The target, a bacterial microcompartment protein that forms a homohexamer, poses a problem of mixed chemistry. At this site, a helix rich in charged side chains lies beside a strand rich in hydrophobic ones. A binder has to cover the greasy patches while giving nearby charges and backbone groups something to pair with.

The target sequence: MGDALGLIETKGLVACIEAADAMCKAANVELIGYENVGSGLVTAMVKGDVGAVKAAVDSGVESAQRIGEVVTSLVIARPHNDINKIVSHYKIAD

The starting binder, a nanobody: QVQLVETGGGLVQAGGSLRLSCAASGRTSIISSMAWFRQAPGTEREFVALIKRDGGTKYADSVKGRFVISRDNDKNMAYLQMNSLKSEDTAIYYCGAEIVYVDSDEVLASWFDYWGQGTQVTVSS

Folding the sequences together gives this model.
Amino acid sequence: MGDALGLIETKGLVACIEAADAMCKAANVELIGYENVGSGLVTAMVKGDVGAVKAAVDSGVESAQRIGEVVTSLVIARPHNDINKIVSHYKIAD
Amino acid sequence: QVQLVETGGGLVQAGGSLRLSCAASGRTSIISSMAWFRQAPGTEREFVALIKRDGGTKYADSVKGRFVISRDNDKNMAYLQMNSLKSEDTAIYYCGAEIVYVDSDEVLASWFDYWGQGTQVTVSS
């Protein structure tokens, strides 16, 4: 699996589940976790090749916006190694 | 769902200045960044400048100090002020829009989801 990290943060769990589902269906990416960051904000995270992650996040944002609010989205093409440690921590904590 | 239209191209003498405009319409609220690329005959589309919604910018080394990208979010416009133009700047200039920002050292054309038709800039010696 590639190094790129994709993130979608939504208001509410329902929109986040839709985003995650769409991301996984749109491209060959691994759903690595989600985090409830408080105040109704939920972030879904995927990992994979940068092209796949970009396509997945694009599709996920579009799908989630149809049913709720996307607060932010981001693709990090080459996350620093320490970022990968942070991402692994969130996956394990839940 | 997003349309981009470039204007402001033309013929200009070396050392001169030109200002390009890119008007975005449609679902412009989903745009995270706008960028200018250029393409000379026989070459690939080359990154020129990028501006994020928050105003952060990036420039290709070949234009740093000569070109300034700016943005008017209320009008959904991006601008490229090109100063001290050289014959090497002759190209078709394309405006691109990126829905999901890719944080990377490089800025690749393949990450941009929408493109304008381009505007010709010709710098005469």
């Amino acid at each position: 699996m590639g190094d790129a990290l994709g993130l979608i943060e939504t208001k509410g769990l329902v929109a986040c589940i839709e985003a995650a589902d769409a991301m996984c269906k749109a491209a060959n990416v691994e759903l690595i976790g989600y985090e409830n960051v408080g105040s109704g904000l939920v972030t879904a995270m995927v990992k994979g090749d940068v092209g796949a992650v970009k396509a997945a996040v694009d599709s996920g944002v579009e799908s989630a916006q149809r049913i709720g609010e996307v607060v932010t989205s981001l693709v990090i093409a080459r996350p620093h190694n320490d970022i990968n440690k942070i991402v692994s921590h969130y996956k394990i904590a839940d | 769902q997003v349309q981009l239209v470039e204007t402001g191209g033309g013929l200009v003498q070396a050392g001169g200045s030109l200002r390009l405009s890119c008007a975005a319409s449609g679902r412009t609220s989903i745009i995270s960044s706008m960028a200018w690329f250029r393409q000379a005959p026989g070459t690939e589309r080359e990154f020129v400048a990028l501006i994020k919604r928050d105003g952060g910018t990036k420039y290709a080394d070949s234009v740093k100090g000569r070109f300034v990208i700016s943005r008017d979010n209320d009008k959904n416009m991006a601008y490229l002020q090109m100063n001290s133009l050289k014959s090497e700047d002759t190209a078709i200039y394309y405006c691109g829009a990126e829905i999901v920002y890719v944080d990377s050292d490089e800025v690749l054309a393949s990450w941009f989801d929408y493109w304008g038709q381009g505007t010709q800039v010709t710098v005469s010696s």

All structures and binding effects here are computed, and would need confirming by experiment. Numbering runs sequentially along each chain, without an antibody scheme.

The binder works mainly through its CDR3 loop. Its Tyr101 and Asp103 make backbone hydrogen bonds with the target's Val75, and Asp103 also with Ala77, while Val100, Val102, Trp111 and Asp113 gather around the target's Lys54. Each trial swaps binder residues in the best design so far, called the reference.

## Trial 1: positions 30, 99 and 111

True or false: swapping isoleucine 30 to serine, isoleucine 99 to lysine and tryptophan 111 to aspartate would favor binding? False; the prediction is weaker binding, with no reliable pose. The two isoleucines only graze the target, whereas Trp111 rests against its Lys54. Aspartate offers a complementary charge but no broad ring, a possible cost that this triple swap cannot isolate.

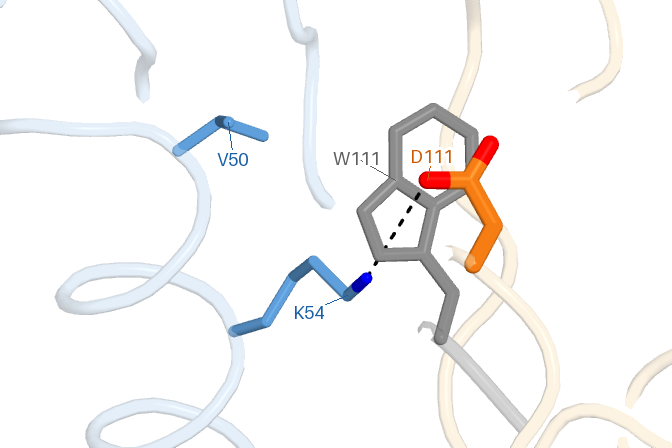
Tryptophan 111 to aspartate near the target's Val50 and Lys54, with the old side chain gray, the new one orange and target residues blue. Throughout, dashed lines are the polar contacts of just the one model drawn; the text follows the consensus of the predictions, so the two can differ.

## Trial 2: positions 27, 99 and 103

How does swapping arginine 27 to glutamate, isoleucine 99 to tyrosine and aspartate 103 to tryptophan look for binding? Poor: predicted binding deteriorates, and the pose becomes uncertain. Arg27, in CDR1, only brushes the target's Gln65, and Asp103 bonds through backbone atoms that tryptophan also has. The contacts point to no clear culprit.

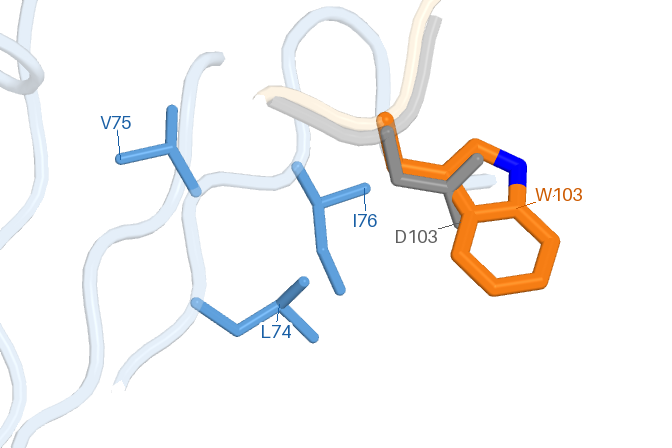
Aspartate 103 to tryptophan beside the target's Leu74, Val75 and Ile76.

## Trial 3: positions 27, 101 and 102

Does swapping arginine 27 to threonine, tyrosine 101 to arginine and valine 102 to isoleucine enhance binding? No, it reduces modelled binding and leaves the placement unclear. Tyr101 pairs with the target's strand, and Val102 sits against the target's Lys54 and Val75. Changing both neighbors may disturb that fit.

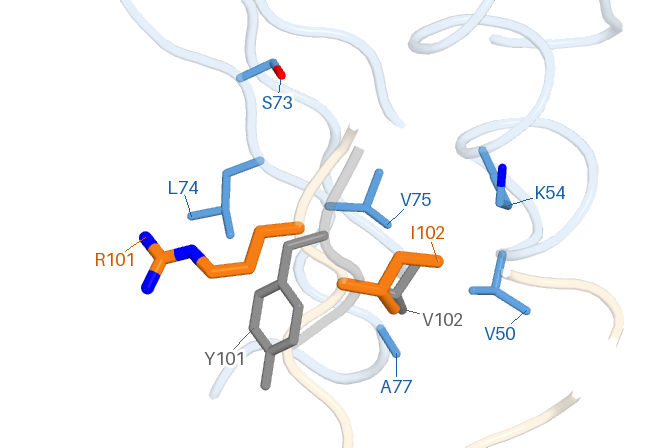
Valine 102 to isoleucine and tyrosine 101 to arginine, with the target's Lys54, Leu74 and Val75.

## Trial 4: positions 98, 102 and 111

Would a variant that swaps glutamate 98 to glutamine, valine 102 to isoleucine and tryptophan 111 to aspartate bind the target better or worse? Worse than the reference, by prediction, with no dependable pose. All three original residues touch the target's Lys54, Glu98 only lightly, so the variant remodels much of that lysine's surroundings at once.

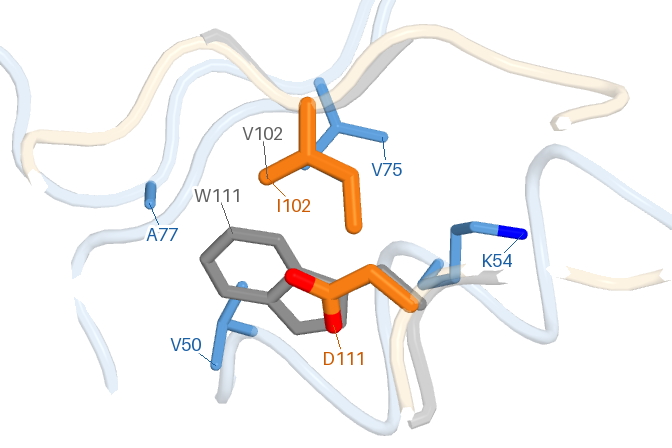
Valine 102 to isoleucine and tryptophan 111 to aspartate around the target's Val50, Lys54 and Val75.

## Trial 5: a ring at position 100

Might swapping valine 100 to phenylalanine be expected to weaken binding? Yes, poorer binding is expected, and the pose is unresolved. Val100 nestles between helix and strand, against the target's Val57, Asp58, Ser73 and Leu74. An aromatic ring is probably too large for that space.

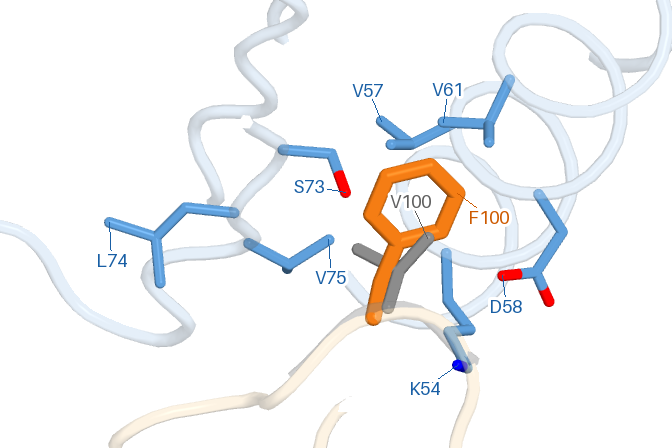
Valine 100 to phenylalanine, laid onto the earlier pose among the target's Val57, Asp58, Ser73 and Leu74.

## Trial 6: positions 100 to 102

True or false: swapping valine 100 to tryptophan, tyrosine 101 to phenylalanine and valine 102 to glutamate would favor binding? False; the computation disfavors it and finds no firm placement. Tryptophan is bulkier still than phenylalanine, and glutamate brings charge where Val102 meets the target's hydrophobic Val75. Either could contribute.

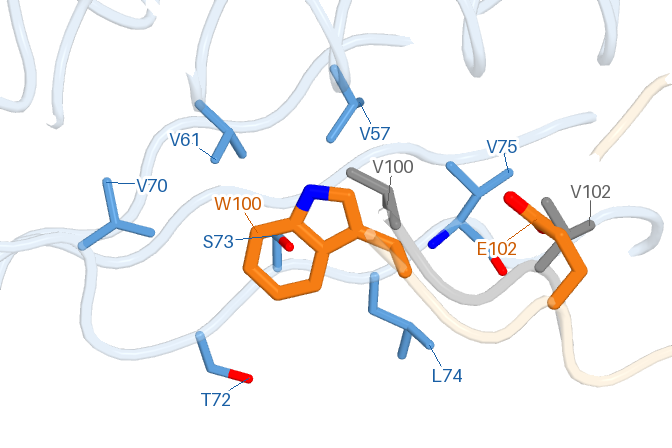
Valine 100 to tryptophan and valine 102 to glutamate, laid onto the earlier pose near the target's Val57, Ser73 and Val75.

## Trial 7: one more carbon at position 100

How does swapping valine 100 to isoleucine look? Poor: computed binding falls, and no convincing pose emerges. Isoleucine keeps valine's branching and adds a single carbon, which suggests very little spare room between the target's helix and strand.

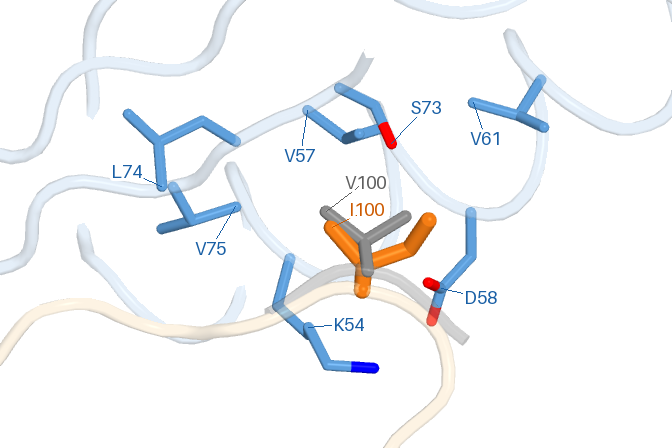
Valine 100 to isoleucine among the target's Val57, Asp58, Ser73 and Leu74.

## Trial 8: position 30

Does swapping isoleucine 30 to methionine enhance binding? Yes, predicted binding improves. Where Ile30 only skims the target's Gln65, methionine packs against it, probably because its longer, flexible chain reaches farther. The Met30 design becomes the reference.

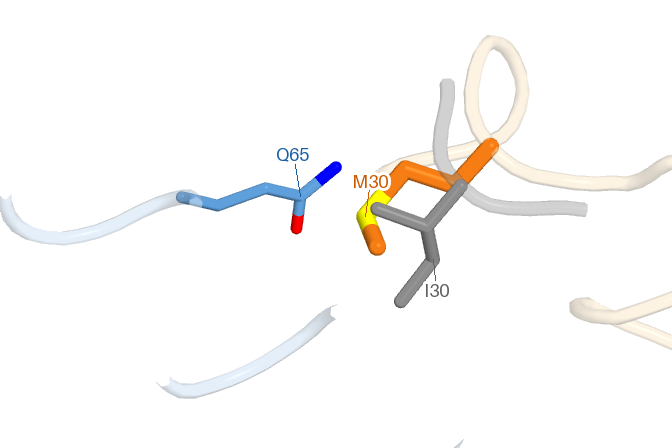
Isoleucine 30 to methionine beside the target's Gln65.

## Trial 9: positions 30, 100 and 105

Would a variant that swaps methionine 30 to glycine, valine 100 to threonine and aspartate 105 to isoleucine bind the target better or worse? Worse than the reference in the model, with the pose in doubt. Glycine cannot pack against the target's Gln65, and isoleucine cannot keep Asp105's salt bridge to the target's Arg78. Those changes obscure whatever threonine does alone.

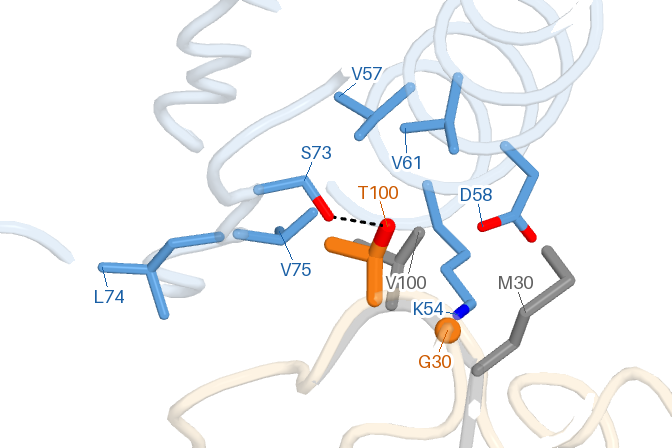
Valine 100 to threonine and methionine 30 to glycine, with the target's Val57, Asp58 and Ser73.

## Trial 10: positions 27, 100 and 113

Might swapping arginine 27 to lysine, valine 100 to threonine and aspartate 113 to glutamine weaken binding? No; the variant should bind far better, according to the prediction, and it becomes the reference.

Threonine is about valine's size but carries a hydroxyl. Thr100 still packs against the target's Val57, Ser73 and Leu74, and adds hydrogen bonds to Asp58 and Ser73. Asp113 bridges to the target's Lys54 but sits near the like-charged Asp58. Gln113 gives up the bridge and hydrogen-bonds to Asp58 instead. Position 27 makes no lasting contact either way.

Elsewhere, the binder's Glu98 now forms a salt bridge to the target's Lys54, Ile99 settles against Asp58, and Met30 reaches Glu62. Better polar pairing around Asp58 plausibly explains the gain, though no single swap can claim it.

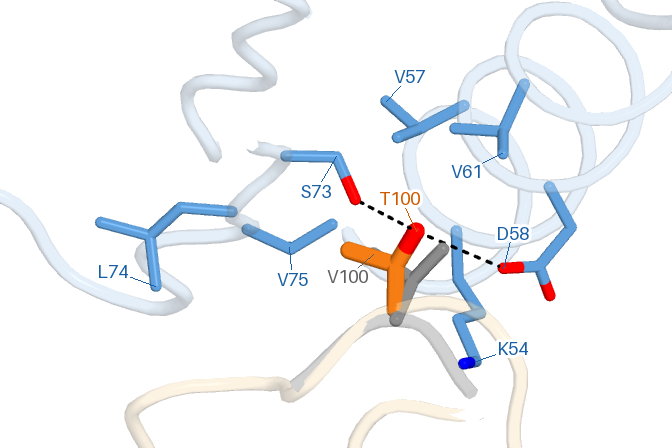
Valine 100 to threonine among the target's Lys54, Val57, Asp58 and Ser73.

## Trial 11: positions 30, 99 and 113

True or false: swapping methionine 30 to serine, isoleucine 99 to alanine and glutamine 113 to aspartate would favor binding? False; predicted binding is far worse, with no trustworthy pose. The first two swaps shrink side chains that lie along the target's helix from Asp58 to Gln65. The third restores a negative charge near its Asp58.

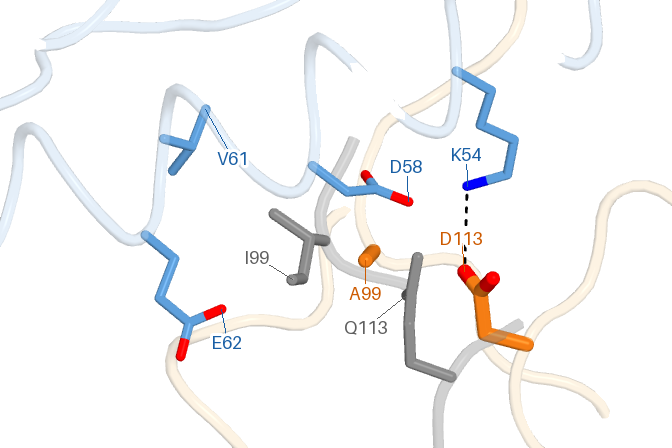
Isoleucine 99 to alanine and glutamine 113 to aspartate near the target's Asp58, Val61 and Glu62.

## Trial 12: positions 27, 99 and 103

How does swapping lysine 27 to glycine, isoleucine 99 to valine and aspartate 103 to asparagine look? Poor, as modelled binding declines. Asn103 keeps the backbone bonds, and position 27 still lacks a steady partner. Val99 touches the target's Asp58 and Val61 but loses Glu62, so its shorter reach may be the cost.

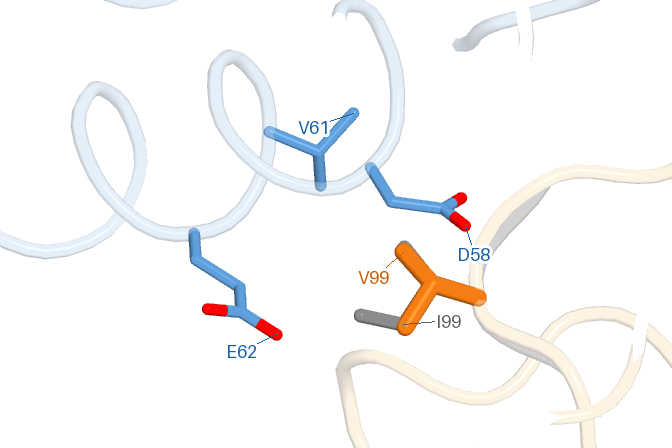
Isoleucine 99 to valine against the target's Asp58, Val61 and Glu62.

## Trial 13: side chain or none at position 100

Does swapping threonine 100 to glycine enhance binding? No, it sharply reduces predicted binding and unsettles the pose. Glycine removes both the packing and the hydroxyl that serves the target's Asp58 and Ser73, and may loosen the loop. This space apparently needs filling, within a tight size limit.

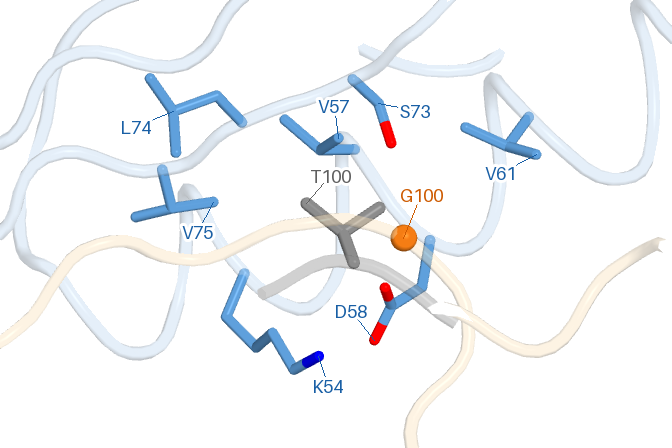
Threonine 100 to glycine, laid onto the earlier pose near the target's Val57, Asp58 and Ser73.

## Trial 14: position 98

Would a variant that swaps glutamate 98 to tyrosine bind the target better or worse? Far worse than the reference, by computation, with no secure placement. Tyrosine cannot make Glu98's salt bridge to the target's Lys54. The lost charge likely matters, though added bulk could too.

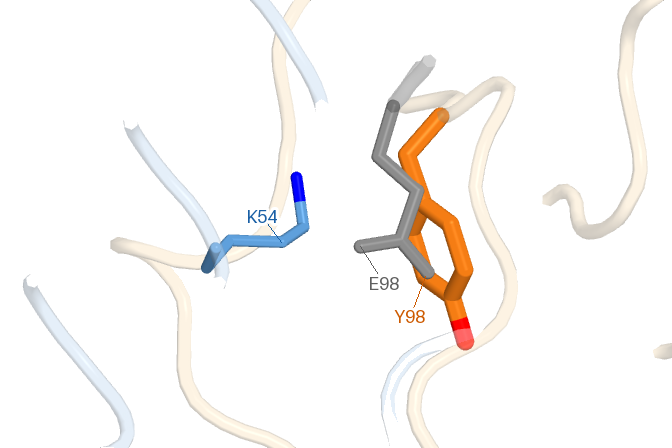
Glutamate 98 to tyrosine beside the target's Lys54.

## Trial 15: positions 27, 30 and 110

Might swapping lysine 27 to arginine, methionine 30 to isoleucine and serine 110 to glutamate weaken binding? No; better binding is expected, and this becomes the reference. Unlike lysine, Arg27 forms a salt bridge with the target's Glu62 and a hydrogen bond with Gln65. Ile30 packs against both, as methionine does, and position 110 has no steady contact before or after.

Arginine is the likeliest contributor, though it is not tested alone. Both CDR1 swaps restore starting residues that originally only grazed the target, suggesting that their value depends on how CDR3 sits.

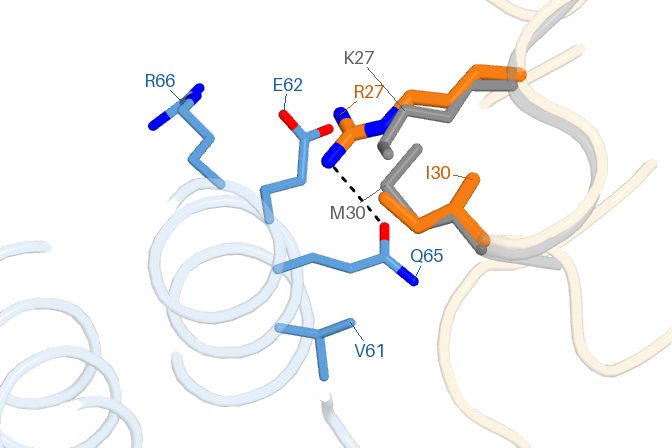
Methionine 30 to isoleucine and lysine 27 to arginine near the target's Glu62 and Gln65.

## Trial 16: positions 30, 99 and 100

True or false: swapping isoleucine 30 to threonine, isoleucine 99 to threonine and threonine 100 to isoleucine would favor binding? False; predicted binding drops steeply, and the pose is indeterminate. The swaps probably put polarity in unhelpful places, adding hydroxyls where isoleucines cover the target's helix and removing the one that bonds to its Asp58 and Ser73.

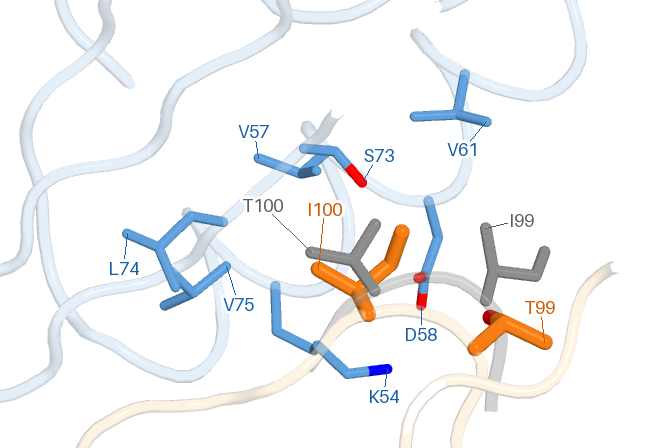
Threonine 100 to isoleucine and isoleucine 99 to threonine, with the target's Asp58, Val61 and Ser73.

## Trial 17: positions 30, 98 and 111

How does swapping isoleucine 30 to leucine, glutamate 98 to tyrosine and tryptophan 111 to glutamate look? Very poor: computed binding deteriorates greatly, with no reliable pose. The target's Lys54 is deprived of both Glu98's charge and Trp111's ring. Tyr98 is already costly alone, so the other swaps are hard to judge.

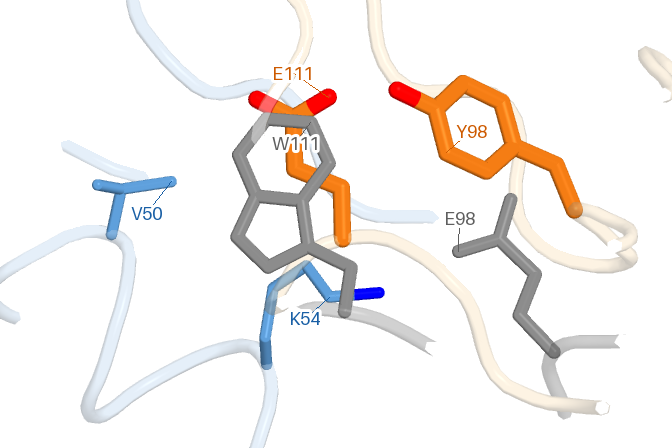
Tryptophan 111 to glutamate and glutamate 98 to tyrosine near the target's Val50 and Lys54.

## What this target wants

The best design comes from trial 15: QVQLVETGGGLVQAGGSLRLSCAASGRTSIISSMAWFRQAPGTEREFVALIKRDGGTKYADSVKGRFVISRDNDKNMAYLQMNSLKSEDTAIYYCGAEITYVDSDEVLAEWFQYWGQGTQVTVSS

It differs from the start by Thr100, Glu110 and Gln113, and is predicted to bind far better, with a confidently modelled interface.

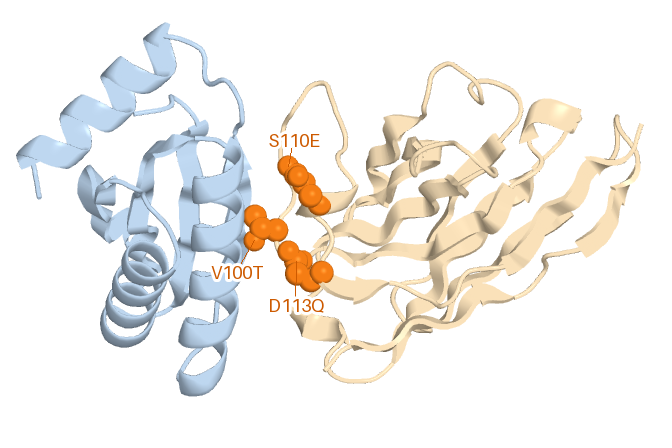
The final complex, with the target pale blue, the binder pale orange and side chains that differ from the start as orange spheres.

The predictions favor a small, hydroxyl-bearing threonine at binder position 100, between the target's helix and strand, with positions 101 and 103 pairing to the target's backbone. Around the target's Lys54, they favor an acid at 98 and packing from Val102 and Trp111. Its Asp58 suits a neutral hydrogen-bonding partner at 113. Farther along the helix, they favor isoleucine at 99, a sizeable hydrophobic side chain at 30 and arginine at 27 to meet the target's Glu62.

The clearest things to avoid are glycine or anything larger than valine at 100, and tyrosine in place of Glu98. Combined swaps also caution against shrinking 30 or 99, replacing Trp111 with an acid, or putting negative charge beside the target's Asp58.